The target is a stress-response A/B barrel domain-containing protein from Chloroflexota.

Target sequence: MIRHIFLGKARAEATPEQLEELCAAWRSLVGQVPGLRSLVAGRNISPRDQQYTVALVADLDDMEAWERYMQHPAHVAISQRLTSKLIQSDGRAMVQLVMEGQ

Starting nanobody (VHH), numbered sequentially along the chain: EVQLVESGGGLVQPGGSLRLSCAASGRTSGLLLMAWYRQAPGKGRELVAGIFISFDTDYADSVKGRFTISRDNAKNTLYLQMNSLRPEDTAVYYCAAERKIIDPNNIFAESSFSYWGQGTLVTVSS

Folding the sequences together gives this model.
């Protein structure tokens, strides 16, 4: 199993409501993307570090499922119409981890 | 669970202006997409304009430059400013909303919307 993690820094003009709707849009991909098992997303509540203001954690069957996720038209639409408008282009990070025993 | 109520329709002369409003009530959180549709007598519904929670927008070619869609997320209200009105703009105007992208190749397709208002009539004539 693969765990995908995305971190994003909101643009100054993005509102908490807009960021929550972005997170909800990400969560709605579960059931639309084959091999996407779960997706958790939310705003960063850390009192110590706000370099990133939103995060998502997605669990996928394998790297093939991850490629389908990244290329899926619904994910692409979210990226183009929401993420690009709300999240700084230079304030993003992502990793994929191998998860054992899943 | 979401109710949409349009207002602001009426009779207007060609070249005139109207502003339509659509108030959303009920469980209004999560309205990712909102749109204005219209239906002229004897025709099917057609998209006028659509807007995301991020304020990104799409317009039908026939209204570009004349109509402006906007939304007030705090008030859960959708607006359509209609300028330079023409007789062919005569229609019942419908507000629509949806929580998710159903057809990513046609995001504002009529079939993508779960919530619809009852419509407001706009008549453009001398």
């Amino acid at each position: 199993m693969i765990r995908h993690i995305f971190l994003g820094k909101a643009r100054a003009e993005a509102t908490p409501e807009q960021l929550e709707e972005l997170c909800a849009a990400w969560r709605s991909l579960v059931g639309q993307v084959p091999g996407l098992r779960s997706l958790v997303a939310g705003r960063n509540i850390s009192p110590r570090d706000q370099q990133y203001t939103v995060a998502l954690v997605a669990d996928l069957d394998d790297m093939e499922a991850w490629e389908r996720y990244m290329q899926h038209p619904a994910h692409v639409a979210i990226s183009q119409r929401l993420t690009s408008k709300l999240i700084q282009s230079d304030g993003r990070a992502m990793v994929q981890l191998v998860m054992e025993g899943q | 669970e979401v109710q949409l109520v349009e207002s602001g329709g009426g009779l207007v002369q060609p070249g005139g202006s109207l502003r339509l409003s659509c108030a959303a009530s009920g469980r209004t959180s999560g309205l990712l997409l909102m749109a204005w549709y219209r239906q002229a007598p004897g025709k099917g519904r057609e998209l006028v304009a659509g807007i995301f929670i991020s304020f990104d927008t799409d317009y039908a070619d026939s209204v570009k430059g004349r109509f402006t869609i906007s939304r007030d997320n705090a008030k859960n209200t959708l607006y359509l400013q209609m300028n330079s009105l023409r007789p062919e703009d005569t229609a019942v105007y419908y507000c629509a909303a949806e929580r998710k992208i159903i057809d990513p190749n046609n995001i504002f397709a009529e079939s993508s919307f779960s919530y619809w208002g009852q419509g407001t009539l706009v008549t453009v004539s001398s």

All structures and outcomes here are computed predictions, plausible but not verified by measurement.

## Trial 1: K100R

Here's the deal with K100R: it is predicted to bind worse than the starting design, which remains the incumbent. K100, in the binder's CDR3, only grazes target S28, and with arginine there the model cannot place the binder reliably. The positive charge is preserved, and so faint a contact does not explain the loss.

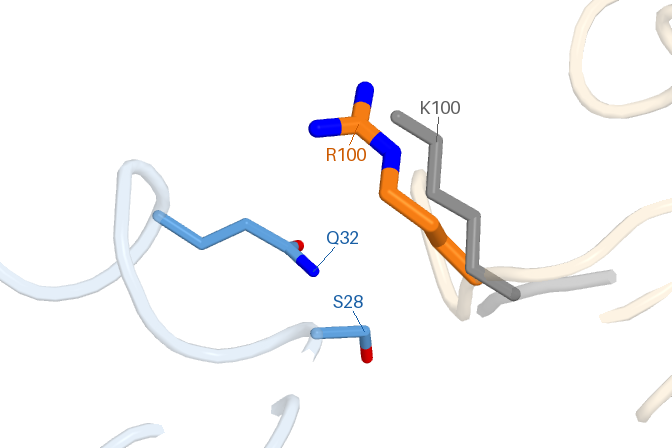
K100R beside target S28 and Q32, with the old side chain in gray, the new one in orange and target residues in blue. The close-ups each come from a single predicted structure, whose polar contacts are dashed; the text follows the consensus of the predictions, so the two can differ.

## Trial 2: K100Y

K100Y versus the incumbent: the variant is expected to bind more weakly. An uncharged aromatic ring replaces the flexible lysine near target S28, and no dependable complex emerges. Lysine may suit this design for reasons beyond that light contact, and it stays.

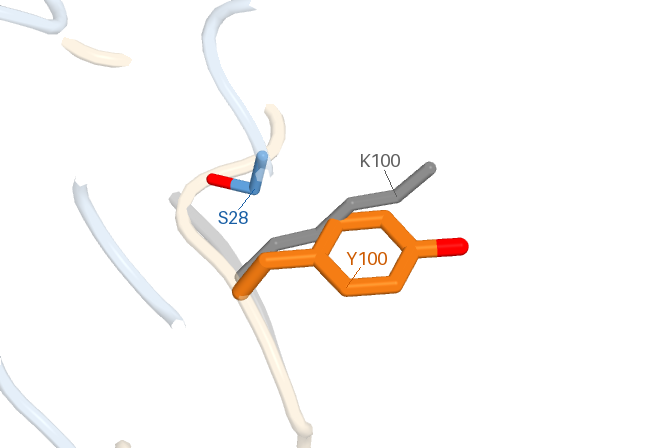
K100Y beside target S28.

## Trial 3: I107L

Calculations indicate that I107L strongly favors complex formation, and the variant becomes the incumbent. In CDR3, I107 only brushes target A77 and R81, whereas L107 packs against R81. Moving the branch farther from the backbone may help the side chain meet the arginine's nonpolar stem.

The whole binder also shifts. In CDR2, I53 gains packing on target L82, F55 reaches target Q18, and S54 trades a hydrogen bond to the backbone of target R81 for one to target E21. In CDR1, G30 loses its backbone hydrogen bond to target E21, and L32 leaves target L82. The gain may owe as much to this reseating as to the leucine's own contact.

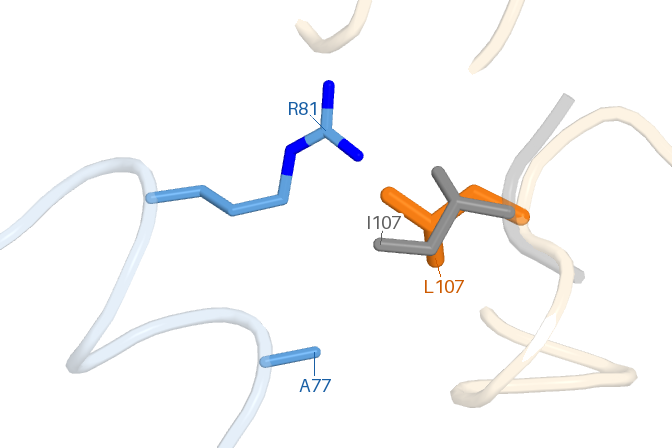
I107L beside target A77 and R81.

## Trial 4: I101T

With I101T, the binder is predicted to fall far short of the incumbent. I101 in CDR3 rests on A74 and I78, a nonpolar patch on a target helix, while the threonine variant has no convincing bound arrangement. Threonine keeps the branching but is smaller and carries a hydroxyl, which probably suits this patch poorly. I101 stays.

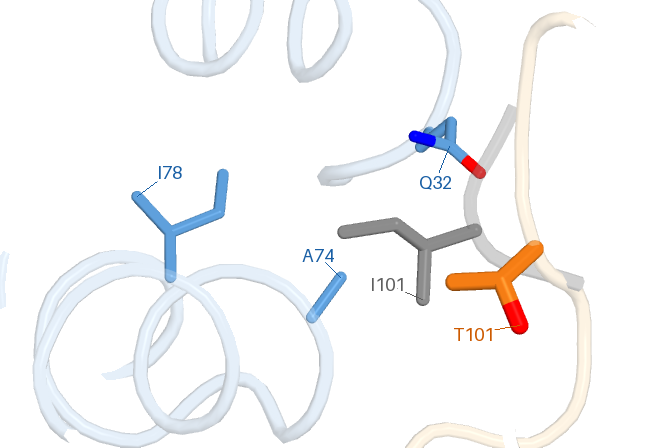
I101T laid onto the incumbent's pose, with target Q32, A74 and I78.

## Trial 5: F55M

The story with F55M is that its modelled binding is far worse than the incumbent's. F55 in CDR2 lies against target Q18, L82, K85 and L86; with methionine, the binder's placement becomes uncertain. Both side chains are hydrophobic, so shape may be the issue, with a flexible, unbranched chain supporting the loop less well. The substitution is dropped.

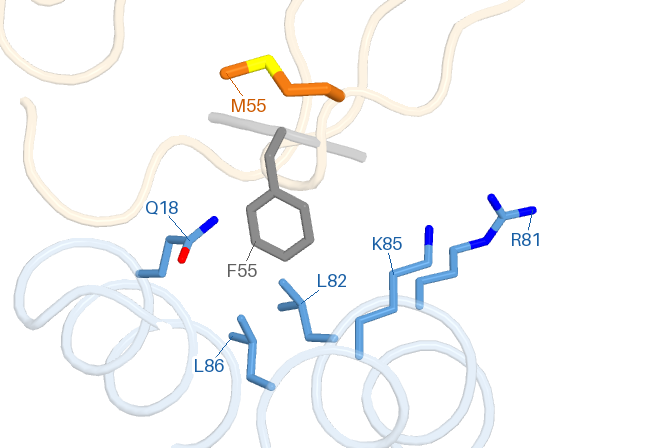
F55M among target Q18, R81, L82, K85 and L86.

## Trial 6: I53M/K100R/I102Y

I53M/K100R/I102Y versus the incumbent: the variant is predicted to bind more tightly, and all three substitutions carry forward. In CDR2, I53 packs on target E21 and L82, while the longer M53 lies on E21 and A25. In CDR3, R100 rests against target Q32 as K100 does in the preceding design, and Y102 grazes target P73 where I102 has no stable partner.

Elsewhere, binder F52 gains target A77 and I78, and binder F55 gains target E21. Binder I101 and P104 lose target I78 and A74, respectively. Better seating of CDR2 is a plausible cause, but no single substitution can take the credit. K100R alone is unfavorable in the starting design, so here it is either offset or better accommodated.

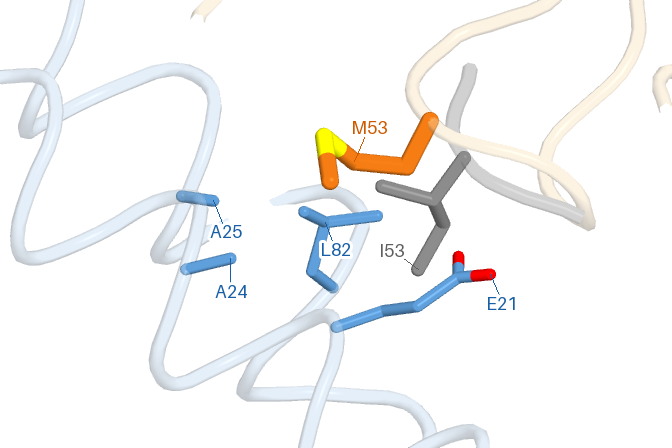
I53M beside target E21, A24, A25 and L82.

## Trial 7: F55I

Calculations indicate that F55I favors complex formation, making this variant the incumbent. I55 keeps the ring's packing on target Q18 and L82, gives up target E21 and L86, and forms a backbone hydrogen bond to target K85. A compact, branched side chain may let the loop's backbone approach while providing a firmness that methionine, tried in an earlier background, lacks.

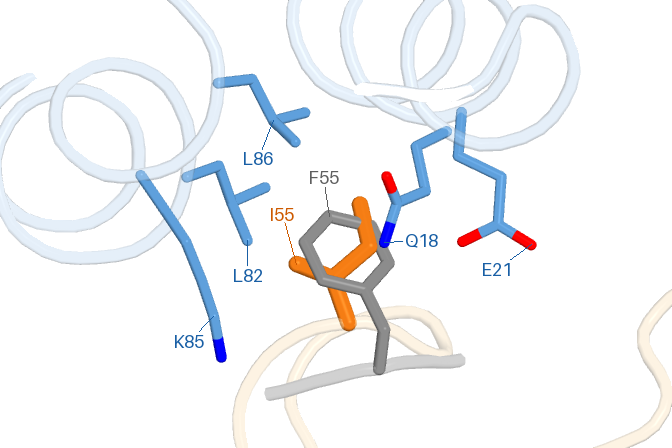
F55I among target Q18, E21, L82, K85 and L86.

## Trial 8: D56P

Assessed in the model, D56P underperforms the incumbent and is set aside. D56 in CDR2 packs on target R81 and forms salt bridges with R81 and K85, whereas proline makes no lasting contact. Binder D58 also loses its salt bridge to target R81, and binder I55 leaves target Q18.

New packing of binder L32 on target S28 and a backbone hydrogen bond from binder I101 to target Q32 do not compensate. The cost may come from the lost contacts or from proline's restriction of the loop backbone.

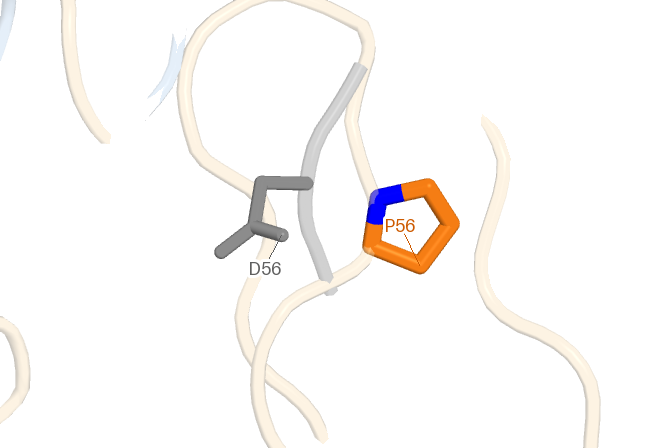
D56P with the old binder laid onto the new pose, and no target residue near enough to draw.

## Trial 9: M53L

Here's the deal with M53L: it is expected to bind worse than the incumbent. Leucine keeps the methionine's contact with target E21 but loses A25. Binder I55 picks up target L86, while binder R99 loses its backbone hydrogen bond to target Q32. Methionine's extra reach probably helps it span a turn of the target helix, and it is retained.

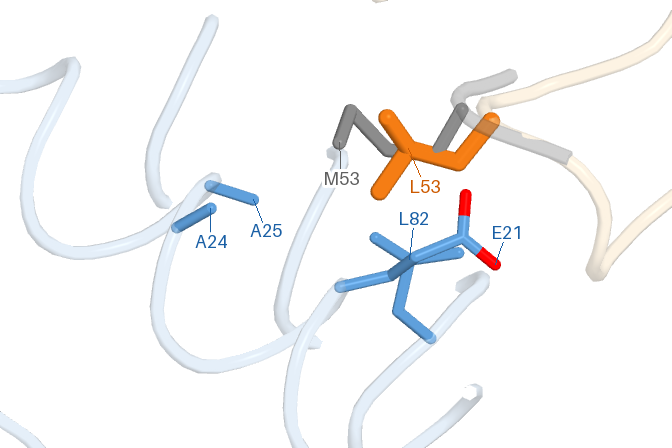
M53L beside target E21, A24, A25 and L82.

## Trial 10: D56Y

D56Y versus the incumbent: predicted binding is about the same, so D56 stays. Tyrosine still packs on target R81 but cannot form the aspartate's salt bridges to R81 and K85. Target R81 also loses its salt bridge with binder D58 and its packing with binder L107.

The charge pairs therefore look replaceable, perhaps because an aromatic ring is itself a good partner for arginine. This suggests that proline's penalty lies more in packing or backbone shape than in charge.

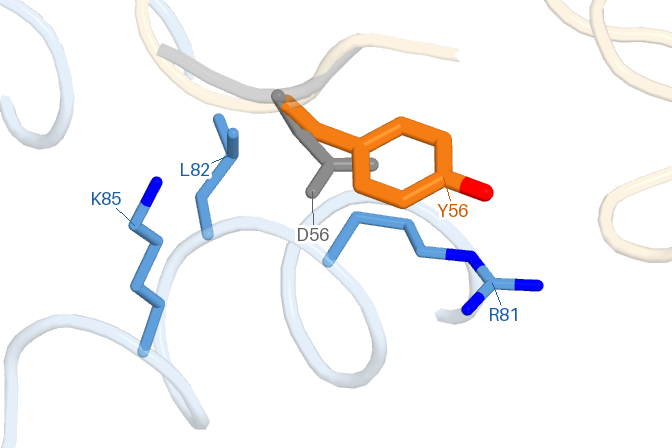
D56Y beside target R81, L82 and K85.

## Trial 11: I101V

Calculations indicate that I101V is roughly neutral toward complex formation, and the incumbent stands. Binder I101 now sits on target P73, A74 and A77, and valine covers the same patch. Valine is close to threonine in size and shape, so polarity is the likelier problem with I101T, although the two backgrounds differ.

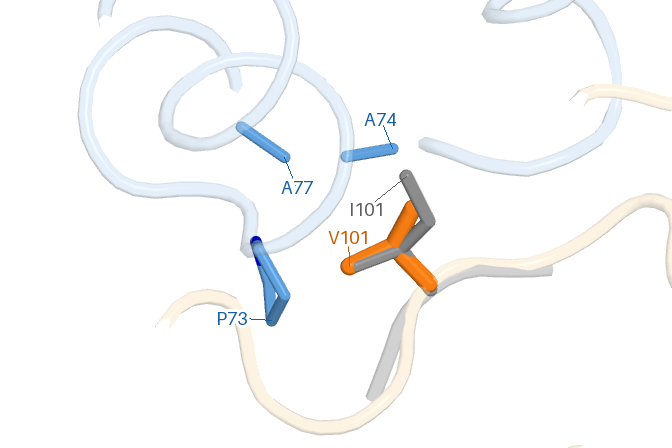
I101V beside target P73, A74 and A77.

## Trial 12: F52Y/S54A/R99K

With F52Y/S54A/R99K, the binder is predicted to underperform the incumbent by a wide margin, and the set is dropped. In the incumbent's CDR2, F52 packs on target A77, I78, R81 and L82, and S54 hydrogen-bonds to target E21 through backbone and side chain. R99 in CDR3 makes a backbone hydrogen bond to target Q32.

The variant yields no trustworthy structure to compare. Adding a hydroxyl to the packed ring and removing one beside the glutamate could each be costly, but neither effect can be separated from that of R99K.

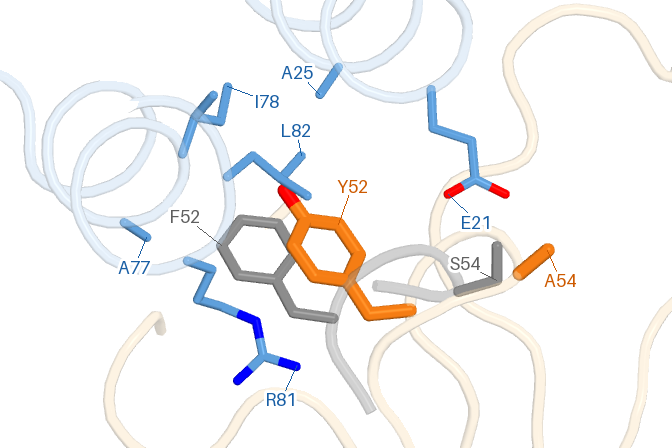
F52Y and S54A with target E21, A25, A77, I78, R81 and L82.

## Trial 13: P104N

The story with P104N is that it binds about as well as the incumbent in the model. At this CDR3 position, proline and asparagine both lie against target P73, V76 and A77. Binder I101 gains a backbone hydrogen bond to target Q32, without a clear net benefit. Proline's rigid ring appears dispensable, but P104 stays.

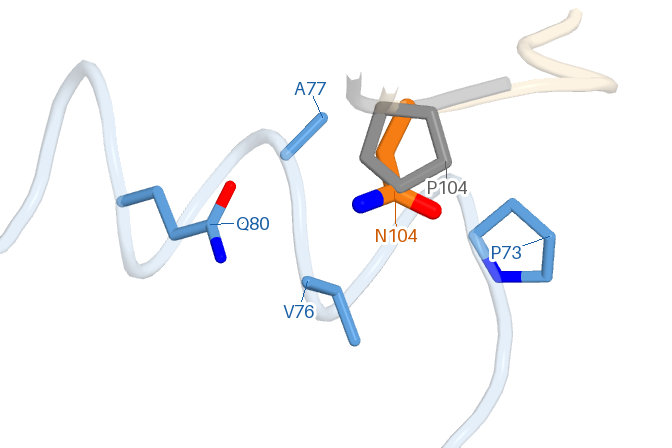
P104N beside target P73, V76, A77 and Q80.

## Trial 14: F52Y/I55V/T57S

F52Y/I55V/T57S versus the incumbent: computed binding is far weaker, and none of these CDR2 substitutions is kept. Y52 holds target R81 and L82 but loses A77 and I78. V55 packs on target E21, giving up the isoleucine's packing on target Q18 and L82 and its backbone hydrogen bond to K85. Binder residue 57 only skims target R81 either way.

Binder L32 also leaves target A25, and binder R99 loses its bond to target Q32. Poorer packing at positions 52 and 55 is a likely cause. F52Y is shared with trial 12, which makes it suspect without isolating it.

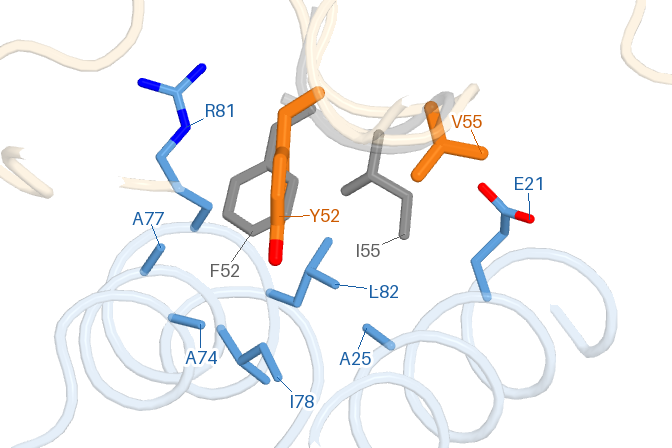
F52Y and I55V with target E21, A25, A74, A77, I78, R81 and L82.

## Trial 15: D56T/R100G/P104Y

Calculations indicate that D56T/R100G/P104Y strongly disfavors complex formation, so the incumbent is unchanged. Beforehand, binder D56 pairs with target R81 and K85, binder R100 packs on target Q32 and hydrogen-bonds to the backbone of target G31, and binder P104 rests on target P73, V76 and A77.

The variant cannot be placed with confidence. Threonine drops the charge without offering a ring, glycine may loosen CDR3, and tyrosine may crowd the target helix, but their separate effects are unknown.

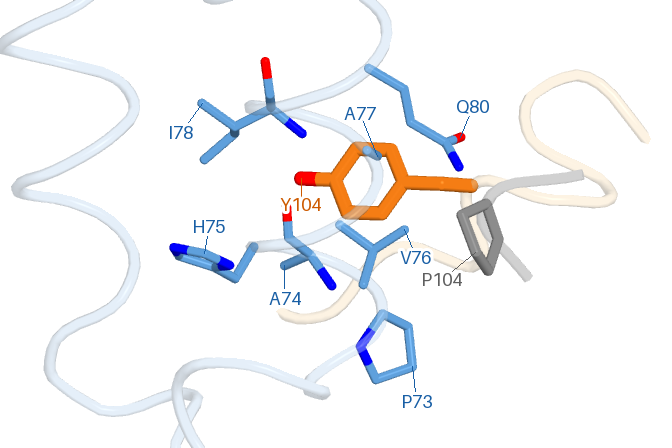
P104Y laid onto the incumbent's pose, with target P73, A74, H75, V76, A77, I78 and Q80.

## Trial 16: F52L/S54A/Y102K

Assessed in the model, F52L/S54A/Y102K underperforms the incumbent and is not adopted. L52 keeps target R81 and L82 but misses A77 and I78. A54 packs on target E21 and retains the backbone hydrogen bond, but the serine hydroxyl's bond is gone. K102, like Y102, only brushes target P73.

Binder M53 trades target E21 for A24, while binder I55 gains E21. The contacts point toward the CDR2 substitutions as the cause, though they cannot apportion the loss.

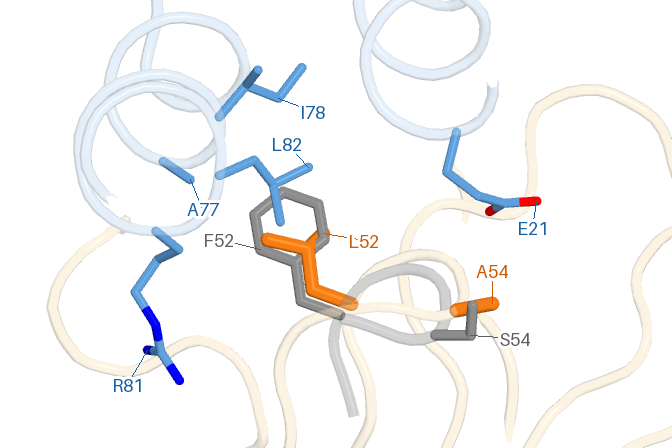
F52L and S54A with target E21, A77, I78, R81 and L82.

## The resulting design

The best design of the series is the trial 7 variant, I53M/F55I/K100R/I102Y/I107L, which is predicted to bind far better than the start.

Final sequence: EVQLVESGGGLVQPGGSLRLSCAASGRTSGLLLMAWYRQAPGKGRELVAGIFMSIDTDYADSVKGRFTISRDNAKNTLYLQMNSLRPEDTAVYYCAAERRIYDPNNLFAESSFSYWGQGTLVTVSS

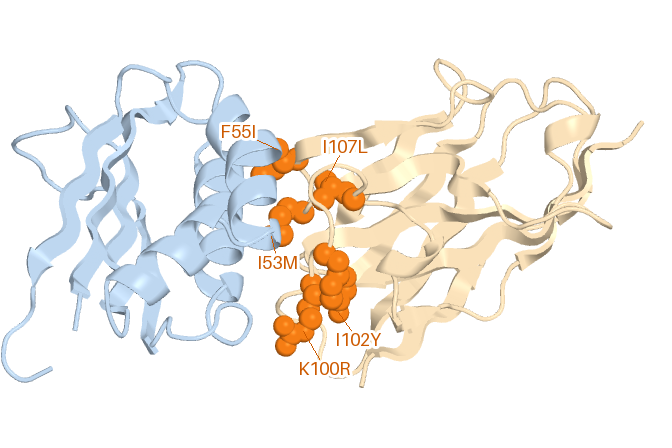
The whole final complex, with the target in pale blue, the binder in pale orange and side chains that differ from the start as orange spheres.

## What this target wants

The predictions favor close nonpolar packing against the target's helices, edged by hydrogen bonds. In CDR2, that means phenylalanine at 52 over target A77, I78, R81 and L82, a long methionine at 53 across target E21 and A25, and a compact isoleucine at 55 against target Q18 and L82. Binder S54 and framework N73 hydrogen-bond to target E21. Binder D56 and D58 form salt bridges with target R81, though a tyrosine packed there from position 56 does about as well.

In CDR3, the predictions favor leucine at 107 beside target R81, and isoleucine or valine at 101 on target P73, A74 and A77. Position 104 accepts proline or asparagine. Binder R99 and R100 hold the target loop at G31 and Q32, although arginine at 100 shows no benefit on its own.

The modelled results argue against a polar threonine at binder position 101, a flexible methionine at 55, leucine at 53, proline at 56 and tyrosine at 100. Every variant that replaces binder F52 or S54 also fares worse, but always alongside other substitutions, so the case for keeping those residues is less direct.